# Reading a nanobody interface with a RidA family protein

The target is a RidA family protein: MMERYDVGPRMSEMTVHNKVAYLSGQIPEDTSQDITGQTRQVLAEIDKLLALVASDRQHVLRAEVFLADIADFDGMNKAWDEWVVEGATPARATFEAKLAHAEWKVEIVITAAVP

The starting nanobody, numbered sequentially like the target: QVQLQESGGGLVQAGGSLRLSCAASGSSFRIHIMTWYRQAPGKQREWVATMDSYYFPDYASSVEGRFTLSRDNAKNTVYLQMNSLKPEDTAVYYCNLQAYGQEYWGQGTQVTVSS

Computed backbone of the complex, before any changes:
Amino acid sequence: MMERYDVGPRMSEMTVHNKVAYLSGQIPEDTSQDITGQTRQVLAEIDKLLALVASDRQHVLRAEVFLADIADFDGMNKAWDEWVVEGATPARATFEAKLAHAEWKVEIVITAAVP
Amino acid sequence: QVQLQESGGGLVQAGGSLRLSCAASGSSFRIHIMTWYRQAPGKQREWVATMDSYYFPDYASSVEGRFTLSRDNAKNTVYLQMNSLKPEDTAVYYCNLQAYGQEYWGQGTQVTVSS
């Protein structure tokens, strides 16, 4: 069966099918912070959503990181490296992209296993 | 427990304006979906407007161009600015919050538009 969390008219915050969780793109709430701070907010939100389905950062399969400016790669990684678990890092790709709001420096899309 | 508090209702002449507020208290939850509904006496509850987790608003055709959603993340509050009010906008307005798989309803605030 498919499960949906926080269902809006155009998007759901998370869907689950066949023990895989698909998160909507996660974005920073307080955009006054620099790239490292915005990334920490995004990763904290990911933790909260995964916990709803008894998943966690060790079960992340795929991570897609979108940066408004690729020059922020190192600052994003500062937050990322604090967050990931040694030996259980996800398959990650990083891109530069114009994001939906100019104030967002980062958006992260997560696919995770549900144990 | 998250509590929703609507405010800003009242009596106003046709063509006037009101600003409704929906404040979430009790925790530092990020609001994913915030929806305004309204219900006039003897009628079914009607969708008015929704703000999604990307902060994009959507409006019922009956209010589009007259009503505007906005939010203040620091106060965990969503606003409905109602301009060019008509007698048919008279209703109890309810806010609905979705966050982390939970749904919350406010008690409602009365809006009365006299001709």

Every structure and binding effect described here is a computed prediction, and none comes from a measurement.

## Across the three binding loops

The first mutant is S28G+Y54L+A99S. Binder S28 grazes target K48, and A99 grazes target D6. Binder Y54 lies against target M11, G25, A100, W104 and E107, with hydrogen bonds to E107 and, through its backbone, H101. Is this a predicted gain, a loss, or neutral for binding?

Result: A gain, and this mutant becomes the template, the design on which further changes are made. The backbones of G28 and S99 hydrogen-bond to target K48 and D6, while L54 keeps the H101 bond and settles against target I27 and W104. Binder R30 also gains a salt bridge to target E45. Leucine plausibly suits its greasy neighbours, but the three changes share the credit.

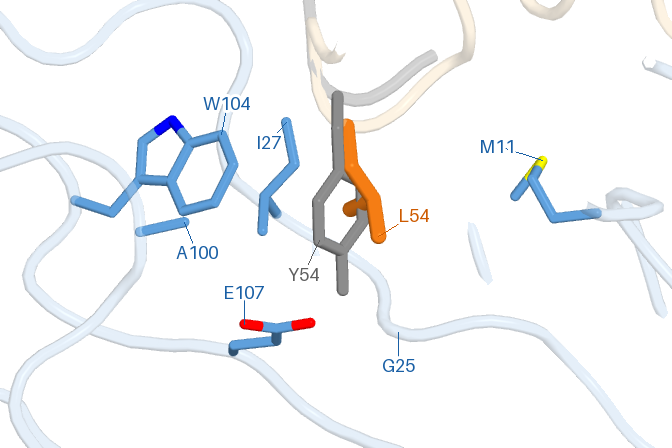
Y54L beside target M11, G25, I27, A100, W104 and E107, with the old side chain gray, the new one orange and the target's residues blue. Here and below, any dashes link polar atoms that lie close in one sampled model; a bond that most other predictions lack is treated as absent in the text.

F29S+F56G removes two binder rings: F29 brushes target E29, and F56 rests on target A100. Does it help or harm predicted binding?

Result: It harms, so the template stays. S29 has no steady partner and G56 only skims target R10. Binder G28 loses its bond to K48, and Y55 lets go of target I27 and H101, which suggests that neighbouring residues shift.

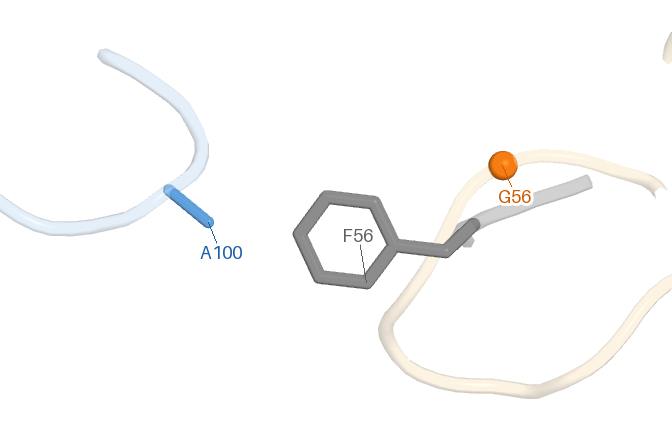
F56G with target A100.

In R30N+S53T+D58M, binder R30 starts out touching target E29, bonding to the I27 backbone and forming a salt bridge with E45. Binder S53 hydrogen-bonds to target E13, and D58 touches target P9 and pairs with R10. Does predicted binding survive intact?

Result: No, it weakens. N30 still reaches E29 and hydrogen-bonds to E45, T53 merely touches E13, and M58 lies along P9 and R10. Two salt bridges and the bonds to I27 and E13 are gone, and any of these losses could matter.

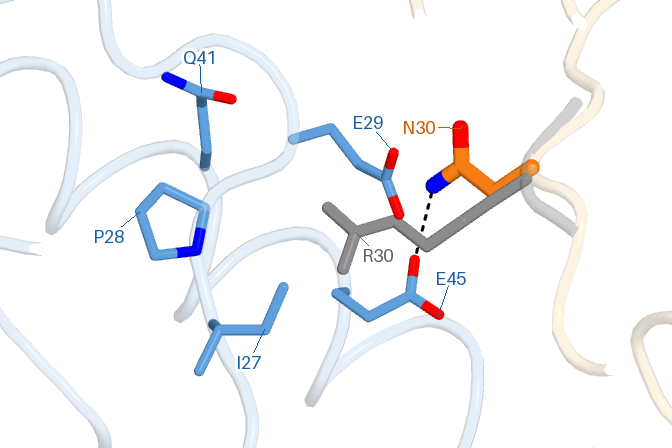
R30N among target I27, P28, E29, Q41 and E45.

D52V+L54W+G101H alters binder D52, which contacts target M11; L54, which meets target I27, W104 and H101; and G101, whose backbone bonds to target D6. Would you predict a gain, a loss, or no difference?

Result: A large loss. V52 still touches M11, W54 keeps I27 and W104 but drops the H101 bond, and the new histidine keeps the D6 bond while reaching target Y5. Binder S53 also loses its bond to E13. The added bulk may displace the loops, though no single change can be blamed.

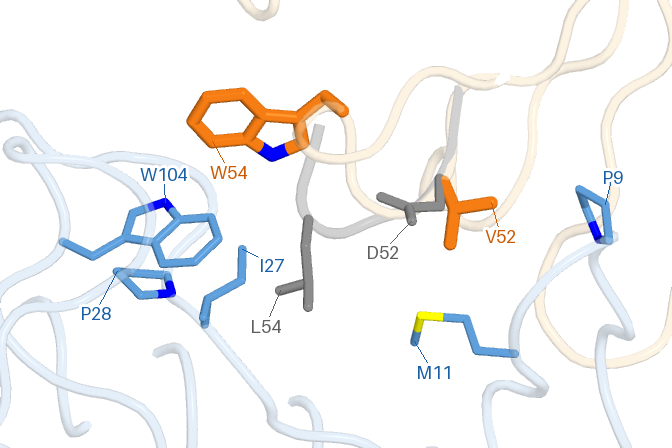
L54W and D52V near target P9, M11, I27, P28 and W104, with the old binder laid onto the new pose.

F29S now comes alone, replacing the binder ring that brushes target E29. Is it expected to help or harm binding?

Result: It helps, and F29S joins the template. S29 makes no steady contact, and both the G28 bond to target K48 and a salt bridge from binder R71 to target E29 disappear. The contacts do not explain the gain.

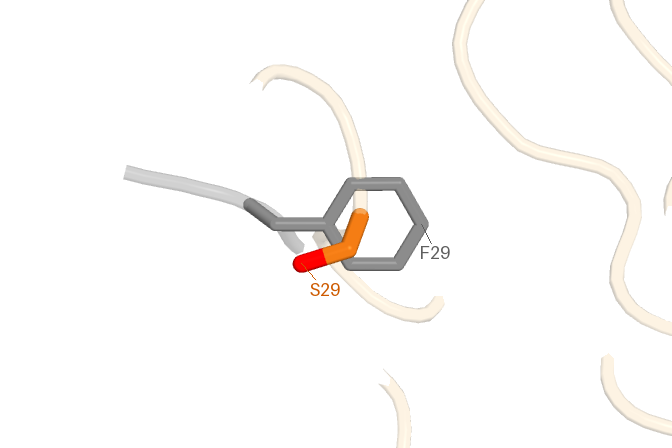
F29S, with no target residue close enough to be drawn.

P57A+Q98K changes binder P57, which has no steady partner, and Q98, which lies against target D6 and hydrogen-bonds to the V7 backbone. Does modelled binding come through intact?

Result: Yes, about level, and the template is kept. A57 stays clear of the target, and K98 reproduces both glutamine contacts. Lysine, another flexible hydrogen-bond donor, appears able to do the same job.

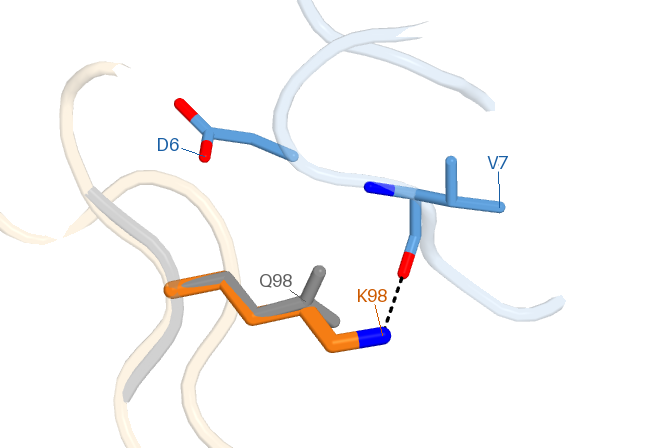
Q98K beside target D6 and V7.

R30F+S53T+Y100D replaces binder R30, the partner of target I27, E29 and E45, and S53, the partner of target E13. It also replaces Y100, which hydrogen-bonds to target D6 and E45 and rests on the helix at E45, K48, L49 and L52. Gain, loss, or neutral in the prediction?

Result: A large loss, with no reliable placement on the target. There are no new contacts to read, but removing a positive charge and adding a negative one near E45 is probably unfavorable, as is uncovering the two leucines.

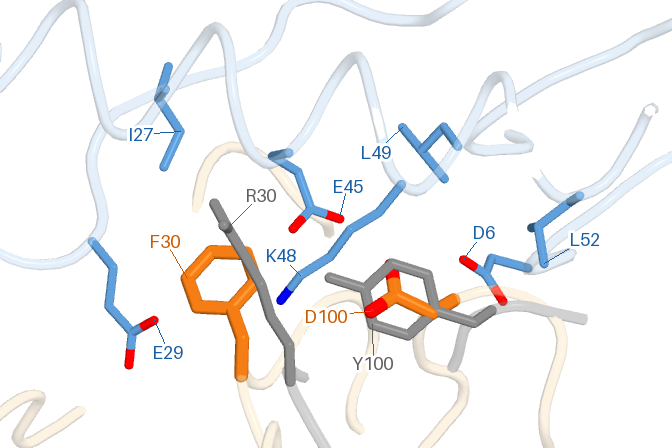
Y100D and R30F with target D6, I27, E29, E45, K48, L49 and L52.

## The CDR2 loop

F56G+P57A takes away the binder ring resting on target A100 and the neighbouring proline, which has no steady contact. Does this help or harm computed binding?

Result: It helps, and both changes enter the template. G56 holds nothing steadily, A57 skims target R10, and binder L54 picks up target M11. A more flexible loop may seat L54 better. F56G was part of a weaker mutant when P57 was still present, so the benefit may depend on the pairing.

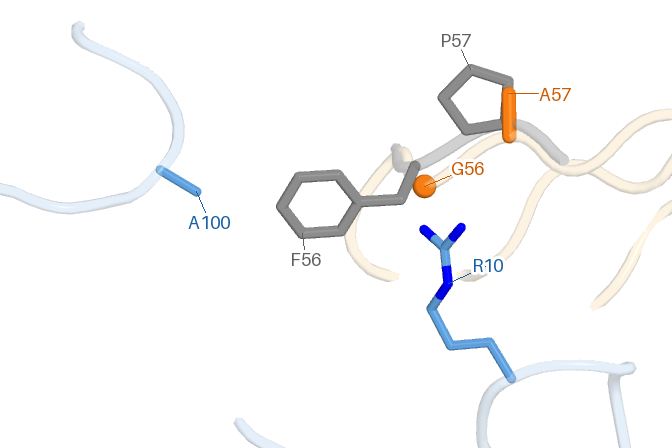
F56G and P57A near target R10 and A100.

D52S shortens the acidic binder side chain lying against target M11. Is binding predicted to survive intact?

Result: No, it weakens greatly. S52 still touches M11, so the contacts offer no explanation. Aspartate may help hold the loop's shape, an idea that also fits the poor showing of the mutant carrying D52V.

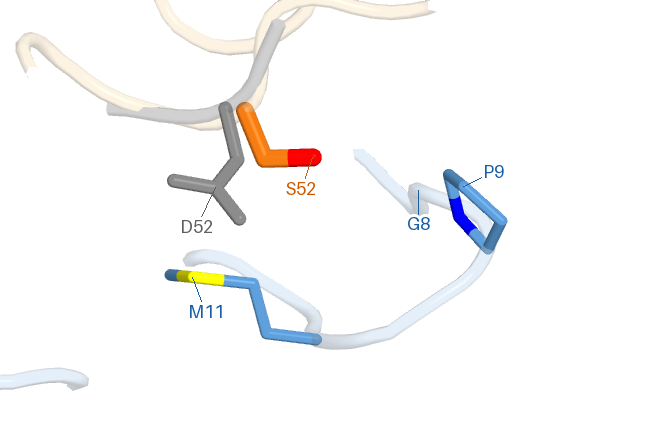
D52S beside target G8, P9 and M11.

## Along target residues 6 to 8

Q98Y puts a ring where the binder's glutamine touches target D6 and bonds to the V7 backbone. How would you label its predicted effect: gain, loss, or neutral?

Result: A large loss, and the complex can no longer be modelled with confidence. Since lysine is tolerated here, the site probably takes a slender donor more easily than a broad, rigid ring.

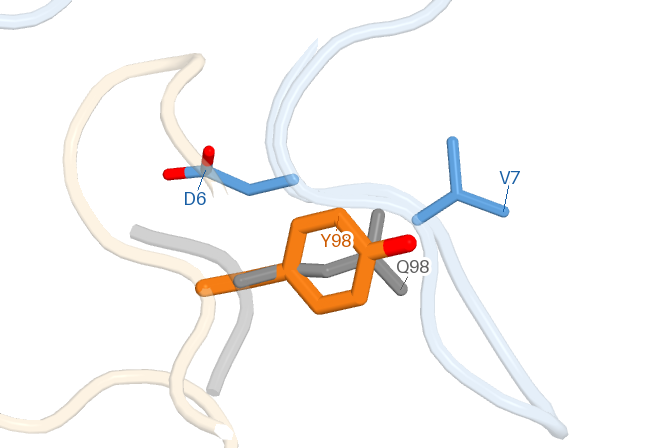
Q98Y with target D6 and V7.

In I33S+Y55N+S99V, binder I33 initially covers target D6, V7 and G8, and Y55 meets target I27, H101 and W104. The S99 backbone bonds to target D6. Do the changes help or harm predicted binding?

Result: They harm it greatly. S33 bonds to the V7 backbone, but N55 and V99 only graze H101 and D6. Binder D58 loses its salt bridge to target R10, and framework residue N73 releases target E29. One new hydrogen bond seems a poor trade for so much lost contact.

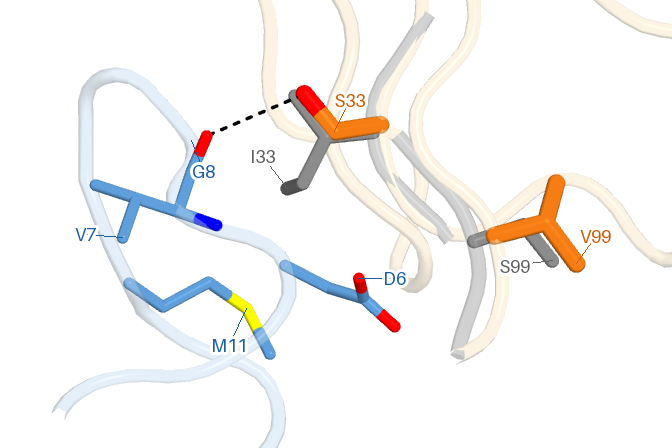
I33S and S99V near target D6, V7, G8 and M11.

S99R enlarges the binder residue whose backbone bonds to acidic target D6. Does modelled binding survive intact?

Result: No, it falls sharply. R99 keeps the backbone bond but forms no salt bridge. The contacts leave the drop unexplained, though a long side chain may disturb the loop.

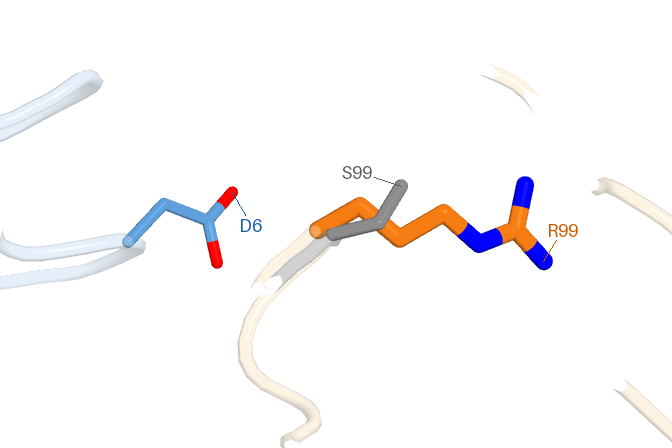
S99R beside target D6.

## From target R10 and E13 to W104

S53Q+Y55L lengthens binder S53, which bonds to target E13, and replaces the Y55 ring against target I27, H101 and W104. Is the prediction a gain, a loss, or neutral?

Result: A loss. Q53 keeps the E13 bond and adds one to target Q26, while L55 retains H101 and W104 but misses I27. The shorter reach at 55 may outweigh the extra bond, or glutamine may fit less well.

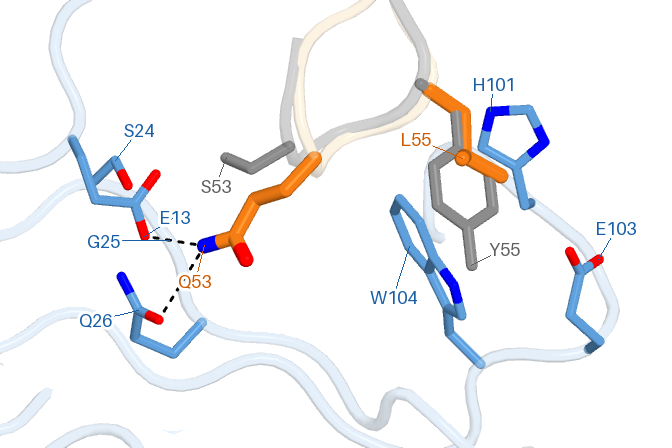
S53Q and Y55L among target E13, S24, G25, Q26, H101, E103 and W104.

D58Q removes the charge from the binder residue that touches target P9 and forms a salt bridge with R10. Should that help or harm computed binding?

Result: Neither, really, and the template keeps D58. Q58 touches both residues and hydrogen-bonds to the R10 backbone, apparently making up for the salt bridge.

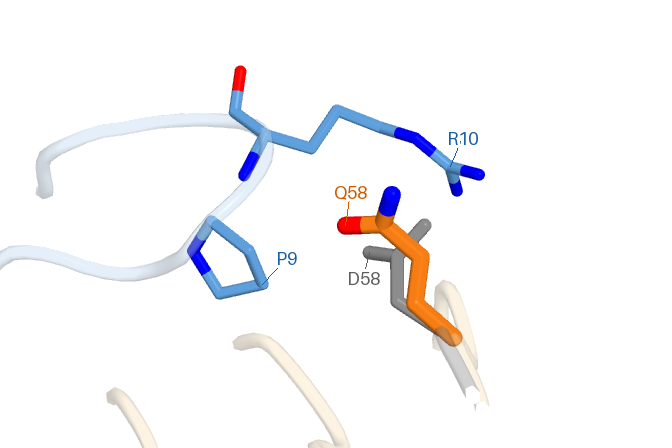
D58Q with target P9 and R10.

S53Y+L54I+S99K changes binder S53, bonded to target E13; L54, nestled against target M11, I27 and W104; and S99, bonded to target D6. Does predicted binding hold up?

Result: No, it weakens greatly, and no trustworthy binding arrangement emerges. Lysine at 99 echoes the unfavorable arginine, but a ring at 53 or different branching at 54 could also contribute.

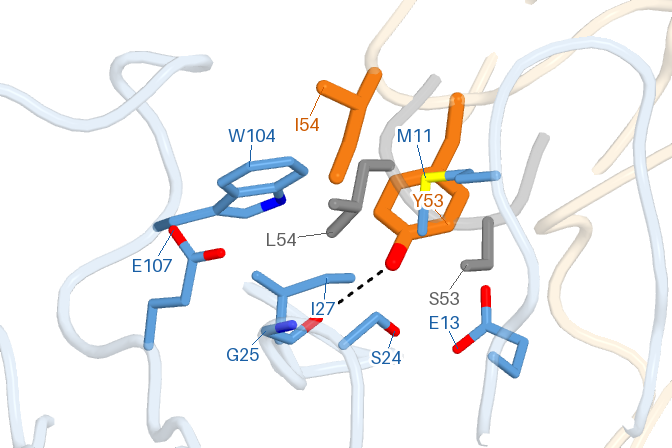
L54I and S53Y near target M11, E13, S24, G25, I27, W104 and E107.

## Around target D6 and I27

G101F adds a ring to the binder glycine whose backbone bonds to target D6. Do you expect the prediction to show a gain, a loss, or no difference?

Result: A large loss, leaving the binder's position uncertain. Glycine probably allows a close approach or a backbone turn that larger residues hinder, which would also fit the mutant containing G101H.

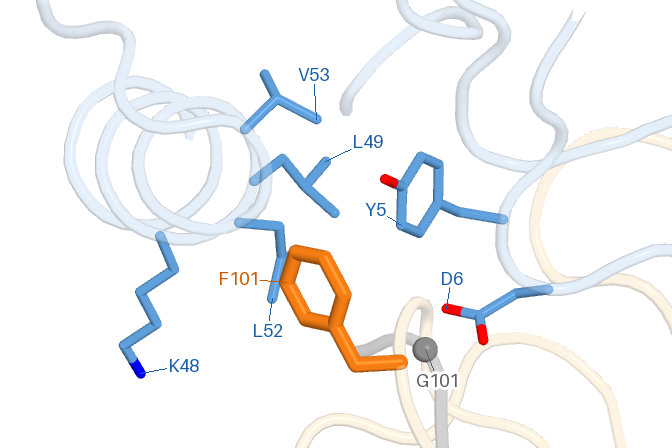
G101F with target Y5, D6, K48, L49, L52 and V53, the mutant laid onto the earlier design's pose.

I33Q+Q98R+S99Y alters three binder residues along one stretch of the target: I33 covers D6 to G8, Q98 touches D6 and bonds to V7, and S99 bonds to D6. Does it help or harm modelled binding?

Result: It harms greatly, and no dependable complex is predicted. Crowding along this stretch is plausible, but the three effects cannot be separated.

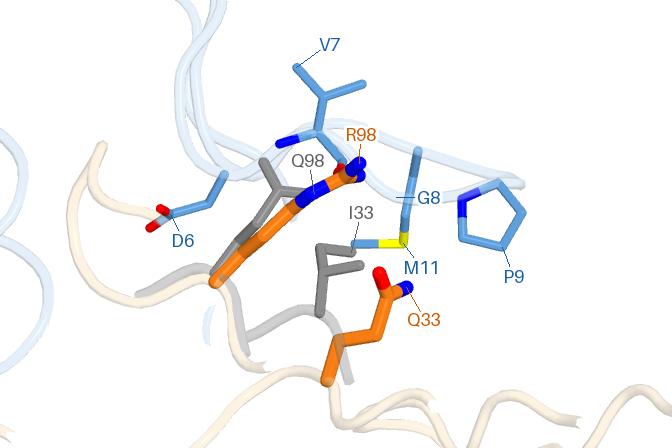
I33Q and Q98R beside target D6, V7, G8, P9 and M11.

R30L+Y55F+G56N replaces binder R30, which engages target I27, E29 and E45; Y55, which meets target I27, H101 and W104; and G56, which has no steady partner. Does computed binding survive intact?

Result: No, it weakens. L30 keeps only E29, F55 loses I27, and N56 now touches target R10. Losing arginine's polar bonds is a likely cost, although every mutant that replaces R30 carries other changes too.

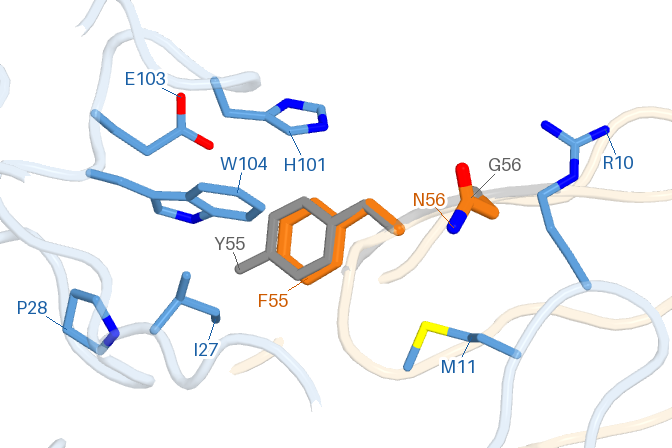
Y55F and G56N among target R10, M11, I27, P28, H101, E103 and W104.

## What this target wants from a binder

The best design carries S28G+F29S+Y54L+F56G+P57A+A99S. It is predicted to bind far better than the start, with a confidently modelled interface.

Its sequence is: QVQLQESGGGLVQAGGSLRLSCAASGSGSRIHIMTWYRQAPGKQREWVATMDSLYGADYASSVEGRFTLSRDNAKNTVYLQMNSLKPEDTAVYYCNLQSYGQEYWGQGTQVTVSS

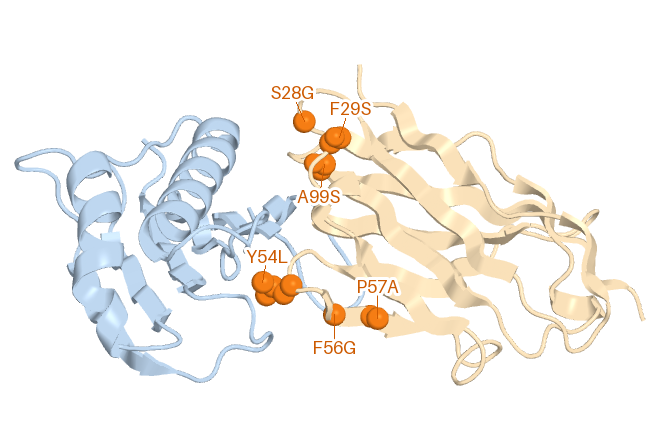
The whole final complex, with the target pale blue, the binder pale orange and the side chains that differ from the start as orange spheres.

The predictions favor a close fit along target D6 to G8. Binder residues 99 to 101 bond to D6 through their backbones, with a small serine at 99 and glycine at 101. Position 98 suits a flexible donor, glutamine or lysine, and I33 supplies nonpolar cover.

Acidic target E45 is met by binder R30, H32 and Y100, whose ring also covers the helix leucines. Binder L54 and Y55 cover the patch around target I27 and W104, and S53 bonds to target E13. Support for these residues comes from contacts and combined changes, so their individual weights are uncertain.

Elsewhere in the binder, the predictions favor aspartate at 52, serine at 29, and glycine with alanine at 56 and 57, while 58 accepts aspartate or glutamine. They argue most clearly against a ring at 98 or 101, arginine at 99 and serine at 52.